# Antibody mutations against a PilZ domain-containing protein

The target is a PilZ domain-containing protein: MMTTQGSQDRYAIAAQEDRSAPRTKITIPAQLRPSGSKGYQTVVKDLSLSGFSAMAINRLHPGTLCWLTLPGLQSMQAQVVWWENGLVGCAFNELLSPIIHDNVLARWRGDGTYPGA

The starting antibody Fv, numbered sequentially along its heavy (H:) and light (L:) chains: VH: QVQLQQSGPRLVRPSQTLSLTCAISGDSVSSTSAAWSWIRQSPSRGLEWLGRTYYKSSWYNDYAVSVKSRITVNPDTSRNQFTLQLNSVTPEDTALYYCAREARLRGSPIGLVFDYWGQGTLVTVSS VL: QSALTQPASVSGSPGQSITISCTGTSSDVGNIILVNWYQQHPDKAPKVLLYEVSKRPSGVSSRFSGSKSGNTASLTISGLQAEDQADYHCSSYAPANGYVFGGGTKLTVL

Co-folded model of the target and the binder:
């Protein structure tokens, strides 16, 4: 069982993500592996502590378990929340580390500023 | 300000079709950023999602497995509303019926919520 | 039976903190990865209180907080006030059934 202190800290941080500012558009090369399938290369288009959106040309059903591998990182378990028009939205099983999130964004944001949703 | 206003009969006989309407103001039923759901509530089952309609280049529907064979949710773009039709009702369909807007909240790639609800319509299915 | 289990009732006194739990019954049906919480006062429609486990929409008091550990989500209300007396529902997405809700928890403020 995870400690209550550690889990509360990560969710408190996630609760503070800026919801009023435009989100920075990103393009992060990644590997996505749906459960029961081979992984394939994709591009992450949006990344938060709670989840991500990525290109997925083949339909993925909500609830499908999947694994995301960001550059230089171990695979992270996620679950499909929605799929539409070649894009999939997935929630991480455990929150992404804020340090990892910030480092990934700092490395890949420079390829294009995302004007926001 | 988004508002959802429900209408429809409150008493339906067993084996008939329950029909409810949800009129939308402050948003469009054809908005690509929202989906339009029906949810019901009863003391024995609590809140129960029934289905939705939404527009993404064309119209789509998703229905809960428990009612999929009996339910239809249709948009009406000219009147900016959507409807619920539930066929072959039984007394177990007696419930308070809500329409609701389902939206992805700004700043989240994945956050889906029912952020606006209609006022509710209590439908009794009885002989 | 609901795929998400909540206590039927909880109670607390003004000023106290209380916690309402929401536990998935299996990873196939009630796996809790994303949880929303809805508050419902008598004769009113539910109102979103928290989404994505812990995020508050605009206008929701910081007295409401959320967390998750394993397959159990928790809603915590600090500084309990009389107007917090209401029903509280958790929800998640389940692939076979679409959205699922917990059975609801009646909060009584003593």
């Amino acid at each position: 069982m995870m400690t209550t202190q550690g889990s509360q800290d990560r969710y408190a941080i996630a609760a503070q993500e800026d919801r009023s500012a435009p989100r920075t558009k990103i393009t992060i090369p990644a590997q996505l592996r749906p459960s029961g399938s081979k992984g394939y290369q994709t591009v992450v288009k949006d990344l938060s502590l709670s989840g991500f959106s990525a290109m997925a040309i083949n339909r993925l059903h909500p609830g499908t378990l999947c694994w995301l591998t960001l550059p230089g990182l171990q695979s992270m378990q996620a679950q499909v929340v929605w799929w539409e028009n070649g894009l999939v939205g997935c929630a991480f099983n455990e929150l992404l580390s804020p340090i990892i999130h910030d480092n990934v964004l700092a490395r890949w944001r420079g390829d294009g500023t995302y004007p926001g949703a | 300000q988004v508002q959802l206003q429900q209408s429809g009969p409150r008493l339906v006989r067993p084996s008939q079709t329950l029909s409810l309407t949800c009129a939308i103001s402050g948003d469009s039923v054809s908005s690509t950023s929202a989906a339009w759901s029906w949810i019901r509530q009863s003391p024995s089952r609590g809140l129960e999602w029934l289905g939705r309609t939404y527009y993404k280049s064309s119209w789509y529907n998703d229905y809960a497995v428990s009612v999929k064979s009996r339910i239809t949710v249709n948009p009406d773009t000219s009147r900016n509303q959507f409807t619920l039709q539930l066929n072959s009702v039984t007394p177990e369909d007696t419930a308070l019926y809500y329409c609701a807007r389902e939206a992805r909240l700004r700043g989240s790639p994945i956050g889906l919520v029912f952020d606006y609800w209609g006022q509710g319509t209590l439908v009794t299915v009885s002989s | 039976q609901s795929a998400l289990t909540q206590p039927a009732s909880v109670s607390g006194s003004p000023g106290q903190s209380i916690t309402i739990s929401c536990t998935g019954t299996s990873s196939d049906v009630g796996n809790i990865i994303l949880v929303n919480w809805y508050q419902q006062h008598p004769d009113k429609a539910p109102k979103v209180l928290l989404y994505e486990v812990s995020k508050r929409p605009s206008g929701v008091s910081s007295r409401f907080s959320g967390s998750k550990s394993g397959n159990t989500a928790s809603l915590t209300i600090s500084g309990l006030q009389a107007e917090d007396q209401a029903d509280y529902h958790c929800s998640s997405y389940a692939p076979a059934n679409g959205y699922v809700f917990g059975g609801g928890t009646k909060l009584t403020v003593l």

All structures and binding outcomes here are computed, not measured.

## Step 1: H:R106E, L:S54L, L:Y93F

H:R106 has no steady contact, L:S54 packs against target Y11 and hydrogen-bonds to its backbone, and L:Y93 rests on target P62. Do these mutations weaken binding?

No, predicted binding is stronger, and all three carry forward. In a shifted pose, H:E106 meets target S20, L:L54 meets target L49, and L:F93 meets target V81. Both light-chain mutations remove a hydroxyl and find a hydrophobic partner, which may explain the gain, though none of the three is tested alone.

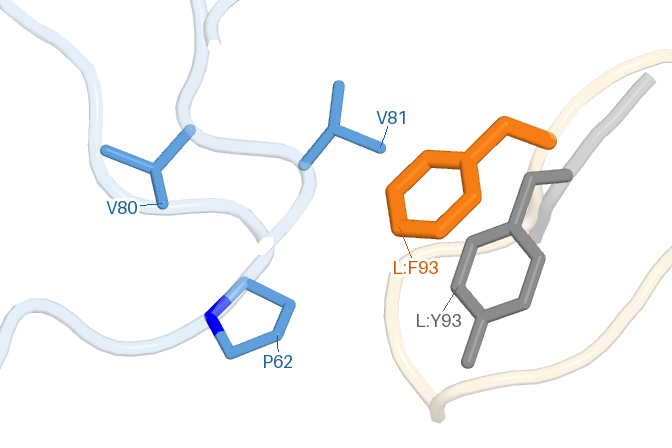
L:Y93F near target P62, V80 and V81, with the old side chain gray, the new one orange and target residues blue. These views use one predicted model apiece and draw its polar contacts as dashes; a bond that most other predictions lack is treated as absent in the text.

## Step 2: H:R104N, H:G107I, L:P95A

H:R104 grazes target W82 and E84, H:G107 brushes target R23, and L:P95 lies against target G63. Do these mutations undermine the best design so far?

Yes, severely: the model finds no reliable binding pose. Losing the positive charge near target E84 could be responsible, as could putting a branched side chain in place of a flexible loop glycine.

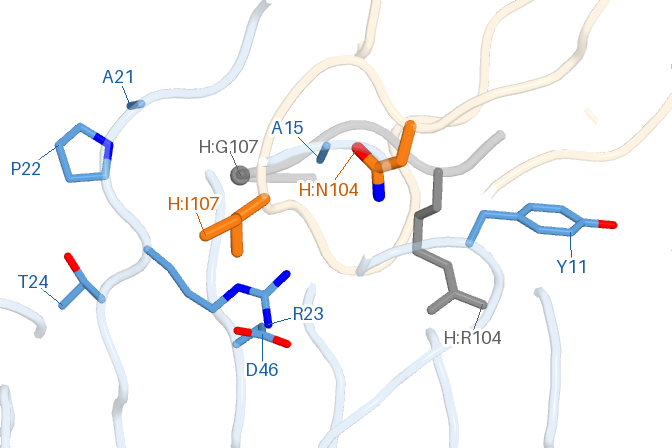
H:R104N and H:G107I, with target residues including A21, P22 and R23.

## Step 3: H:E106R, L:I33V

H:E106 touches target S20, while L:I33 packs against target Q79 and A91. Does this variant bind more tightly than the best design so far?

Yes, it is predicted to, and both mutations are kept. The pose shifts, the restored H:R106 skims target D18 and R19, and L:V33 retains both partners. Arginine may suit acidic D18 better, or the smaller valine may fit more comfortably. The reversal suggests that H:E106 is not essential to the gain in step 1.

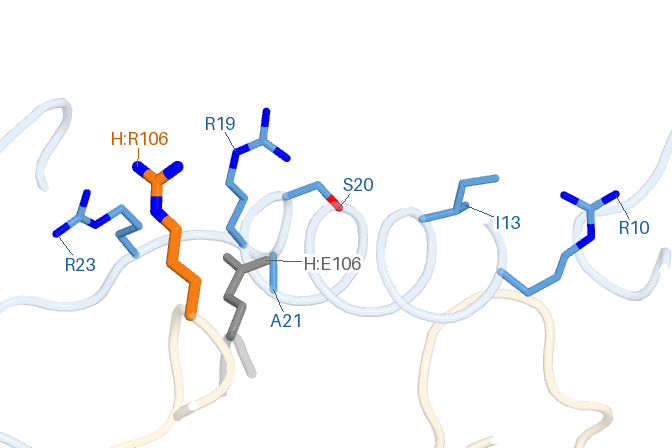
H:E106R, with target residues including R19, S20 and A21.

## Step 4: H:L105Y, L:I32W

H:L105 only just reaches target D18, and L:I32 has no lasting contact. Do these mutations make the antibody a weaker binder?

Yes, a much weaker one in the prediction. Neither aromatic ring finds a steady partner. The antibody shifts and gains some heavy-chain contacts, but L:E52 loses its hydrogen bonds to target S48 and S50, and L:N31 leaves target N93. The added bulk may disturb how the loops sit.

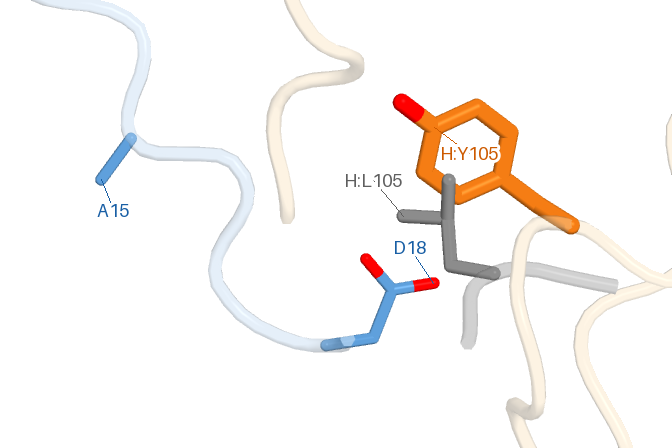
H:L105Y, with target A15 and D18.

## Step 5: H:P109Y, L:A94T

H:P109, in CDR-H3, sits against target D46 and S48 and makes a backbone hydrogen bond to target W82. L:A94 has no steady contact. Do these mutations undercut what already works?

Yes, predicted binding falls sharply, with no dependable pose. Proline is compact and restricts the backbone, so tyrosine may both crowd the site and loosen the loop. L:A94T could also contribute.

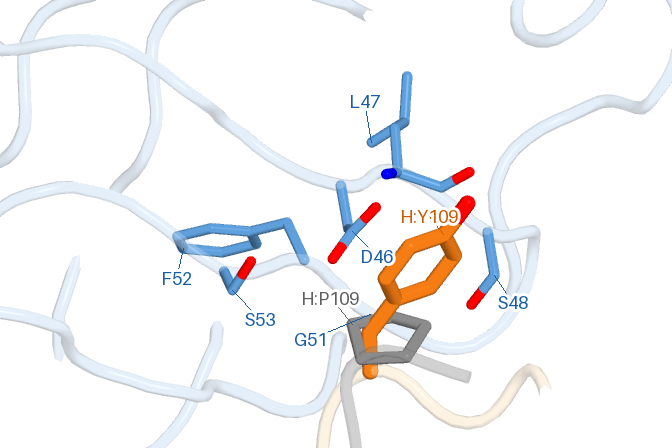
H:P109Y overlaid on the earlier pose, with target residues including D46, S48 and G51.

## Step 6: H:R104G, H:R106S, H:I110D

H:R104 packs against target W82 and forms a salt bridge with target E84. H:R106 skims target D18 and R19, while H:I110 nestles against target G51, G89, C90 and A91. Does this variant bind more tightly?

No, modelled binding is far weaker, and the antibody cannot be placed with confidence. The mutations remove the salt-bridging side chain and put a charge where isoleucine covers a largely nonpolar patch. Either could plausibly account for the loss.

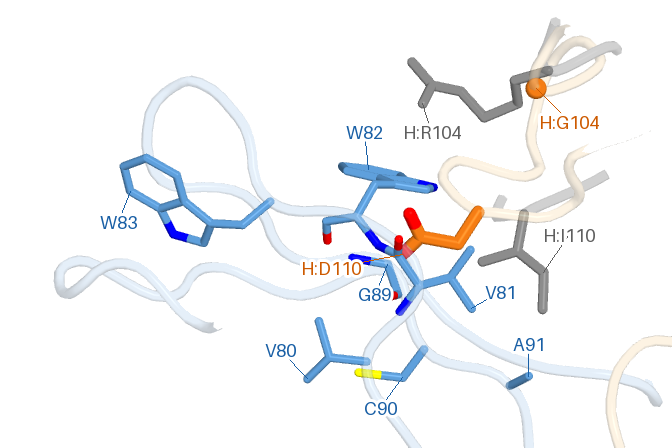
H:I110D and H:R104G overlaid on the earlier pose, with target residues including W82, G89, C90 and A91.

## Step 7: L:F93N, L:P95S

In CDR-L3, L:F93 covers target Q79 and V81, and L:P95 lightly touches target P62, G63 and Q79. Do these mutations weaken binding?

Yes, greatly, according to the model, which settles on no trustworthy pose. Small, polar asparagine probably cannot replace a phenyl ring against valine, although the serine's effect cannot be separated out.

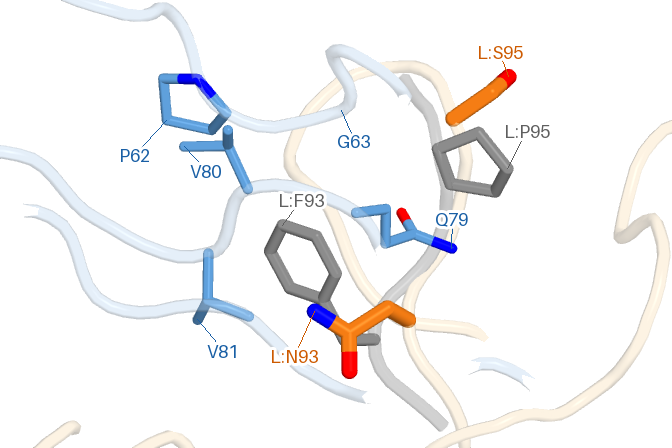
L:F93N and L:P95S overlaid on the earlier pose, with target P62, G63, Q79, V80 and V81.

## Step 8: L:L34Y, L:N97V

L:L34, in CDR-L1, fits against target V81 and A91, while L:N97 has no stable partner. Do these mutations undermine the best design so far?

Yes, the predicted loss is large. L:Y34 merely grazes target A91, and L:V97 finds no steady contact. As the pose shifts, L:N31 parts from target N93. Tyrosine may be too long or too polar for the space leucine fills.

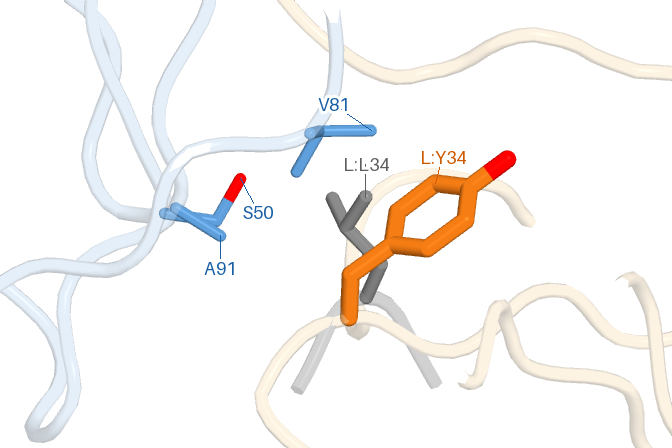
L:L34Y, with target S50, V81 and A91.

## Step 9: H:Y116S, L:P57L

Neither H:Y116 in CDR-H3 nor L:P57 in CDR-L2 consistently touches the target. Does this variant bind more tightly?

No, binding is expected to be weaker. L:L57 reaches target A15, but the pose moves. L:E52 loses its hydrogen bond to target S48 and bonds differently to S50, while L:N31 leaves target N93. The original residues may support loop shape without contacting the target.

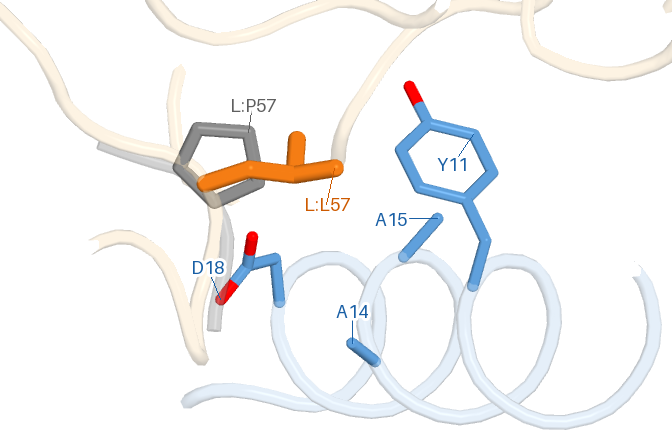
L:P57L, with target Y11, A14, A15 and D18.

## Step 10: L:V53N, L:F93H

L:V53 leans on target L95, and L:F93 on target Q79 and V81. Do these mutations make a weaker binder?

Yes, computed binding is weaker. In a shifted pose, L:N53 keeps its partner and adds a hydrogen bond to target S50, but L:H93 scarcely reaches target V81. Poorer packing by the smaller, more polar ring may outweigh the new bond.

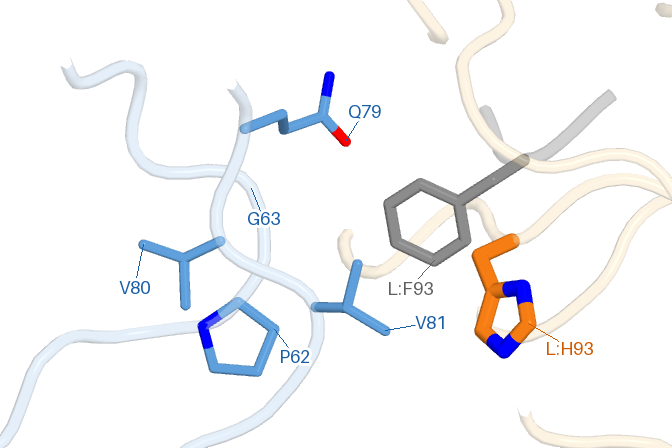
L:F93H, with target P62, G63, Q79, V80 and V81.

## Step 11: L:V33L, L:F93A, L:P95V

L:V33 contacts target Q79 and A91, L:F93 covers target Q79 and V81, and L:P95 brushes target P62, G63 and Q79. Do these mutations erode the existing fit?

Yes, the prediction is far worse and yields no convincing pose. Alanine is nonpolar but probably too small to stand in for the ring. The other two mutations may add to the damage.

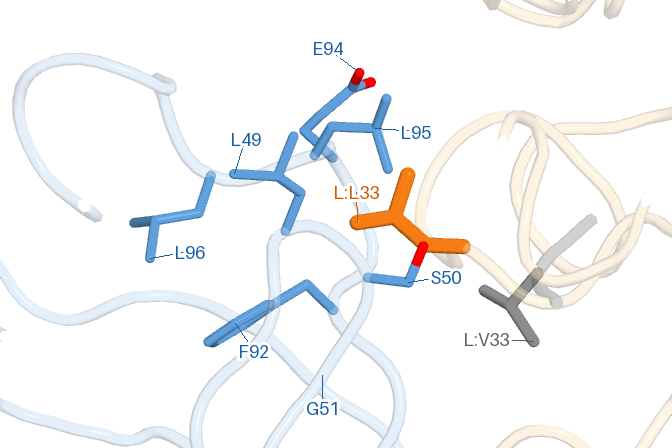
L:V33L overlaid on the earlier pose, with target residues including S50, F92 and E94.

## Step 12: H:I110E, L:S58N

H:I110 lies against target G51, G89, C90 and A91, whereas L:S58 makes no steady contact. Does this variant bind more tightly?

No, predicted binding is much weaker. H:E110 leaves the patch and only brushes target W82, while L:N58 remains without a partner. The pose shifts, and L:E52 loses its hydrogen bonds to target S48 and S50. Together with step 6, this suggests that burying a carboxylate here is too costly.

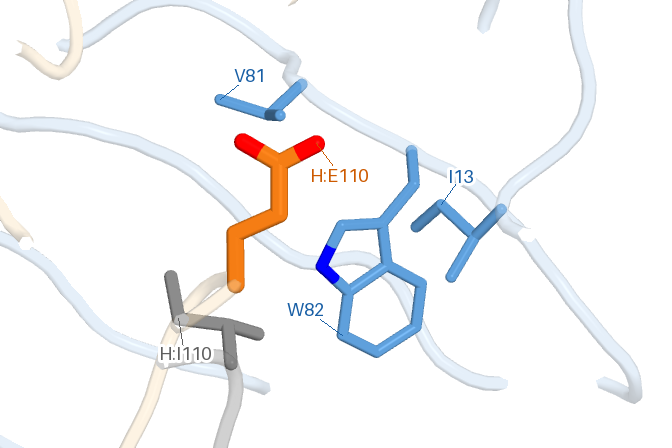
H:I110E, with the old binder overlaid on the new pose and target I13, V81 and W82.

## Step 13: H:K56R, L:P95G

H:K56, in CDR-H2, forms a salt bridge with target E84, and L:P95 grazes target P62, G63 and Q79. Do these mutations weaken binding?

No, they are predicted to strengthen it, and both carry forward. H:R56 keeps the salt bridge, packs against E84 and adds a backbone hydrogen bond to target R59. L:G95 retains the same faint contacts. As the pose shifts, H:Y60 packs against target R59, and H:I110 gains contact with target F52 and a backbone hydrogen bond to target W82. Arginine's broader charged group may help seat the heavy chain, though glycine's flexibility could also matter.

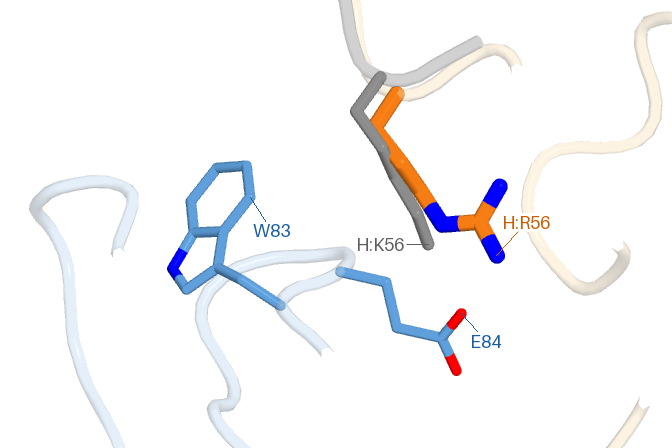
H:K56R, with the old binder overlaid on the new pose and target W83 and E84.

## Step 14: H:Y60S, L:L54I, L:F93D

H:Y60 rests on target R59 and H61 and hydrogen-bonds to R59. L:L54 skims target L49, and L:F93 spans target Q79, V80 and V81. Do these mutations undermine the best design so far?

Yes, modelled binding drops steeply. L:I54 packs against target L49, but H:S60 loses contact and L:D93 hardly touches target V81. The shifted pose also breaks the salt bridge between H:R104 and target E84. Removing two well-packed aromatic rings is the likely cause.

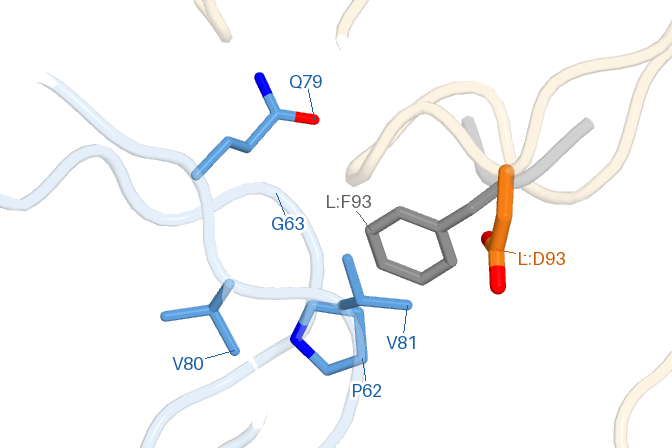
L:F93D, with target P62, G63, Q79, V80 and V81.

## Step 15: H:A103G, H:G107D

In CDR-H3, H:A103 has no steady contact and H:G107 lightly touches target R23. Does this variant bind more tightly?

No, it is predicted to bind more weakly. Neither new residue holds a contact, so aspartate gains no salt bridge to target R23. The pose shifts, and L:F93 slips off target V80. These contacts explain little, and altered loop flexibility may be involved.

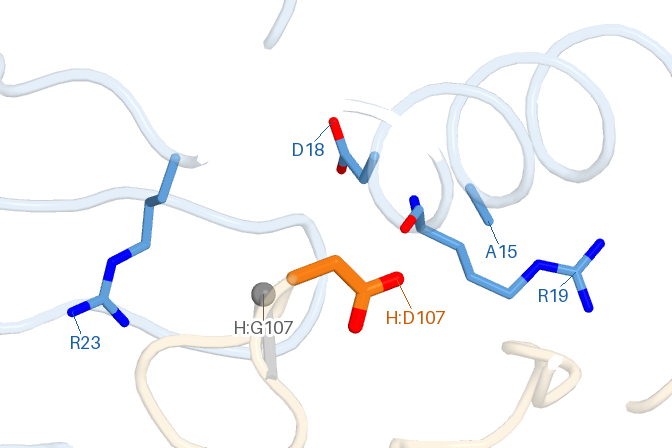
H:G107D, with target A15, D18, R19 and R23.

## What this target wants from a binder

The best design overall comes from step 13 and is predicted to bind far better than the start, with moderate confidence in its interface. It carries H:K56R, L:I33V, L:S54L, L:Y93F and L:P95G.

Its sequence is: VH: QVQLQQSGPRLVRPSQTLSLTCAISGDSVSSTSAAWSWIRQSPSRGLEWLGRTYYRSSWYNDYAVSVKSRITVNPDTSRNQFTLQLNSVTPEDTALYYCAREARLRGSPIGLVFDYWGQGTLVTVSS VL: QSALTQPASVSGSPGQSITISCTGTSSDVGNIVLVNWYQQHPDKAPKVLLYEVLKRPSGVSSRFSGSKSGNTASLTISGLQAEDQADYHCSSFAGANGYVFGGGTKLTVL

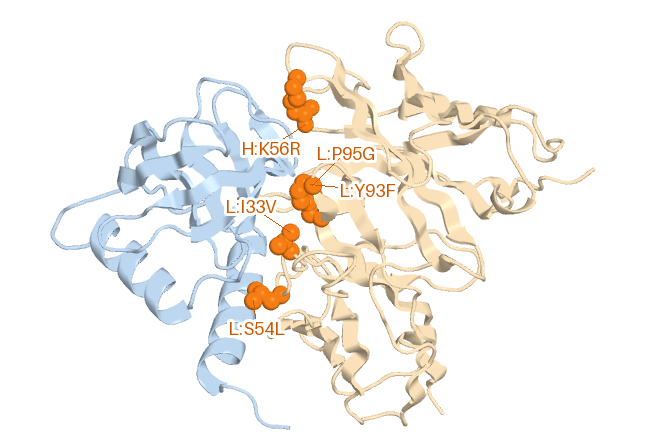
The final complex, with the target pale blue, the binder pale orange and side chains that differ from the start as orange spheres.

The predictions favor a closely fitted nonpolar core on the target's strands: isoleucine at H:110 against G51, F52, G89 and C90, leucine at L:34 against V81 and A91, and phenylalanine at L:93 across Q79 to V81. Compact H:P109 and L:V33 add packing, as does H:L112.

Around this core, they favor arginines at H:56 and H:104 paired with target E84, tyrosine at H:60 against target R59 and H61, and hydrogen bonds from L:E52 to target S48 and S50 and from L:N31 to target N93.

They disfavor acidic residues at H:110, small or polar residues at L:93, and bulky aromatics at H:105, H:109, L:32 and L:34. Because every step combines mutations, these preferences for individual positions remain inferences.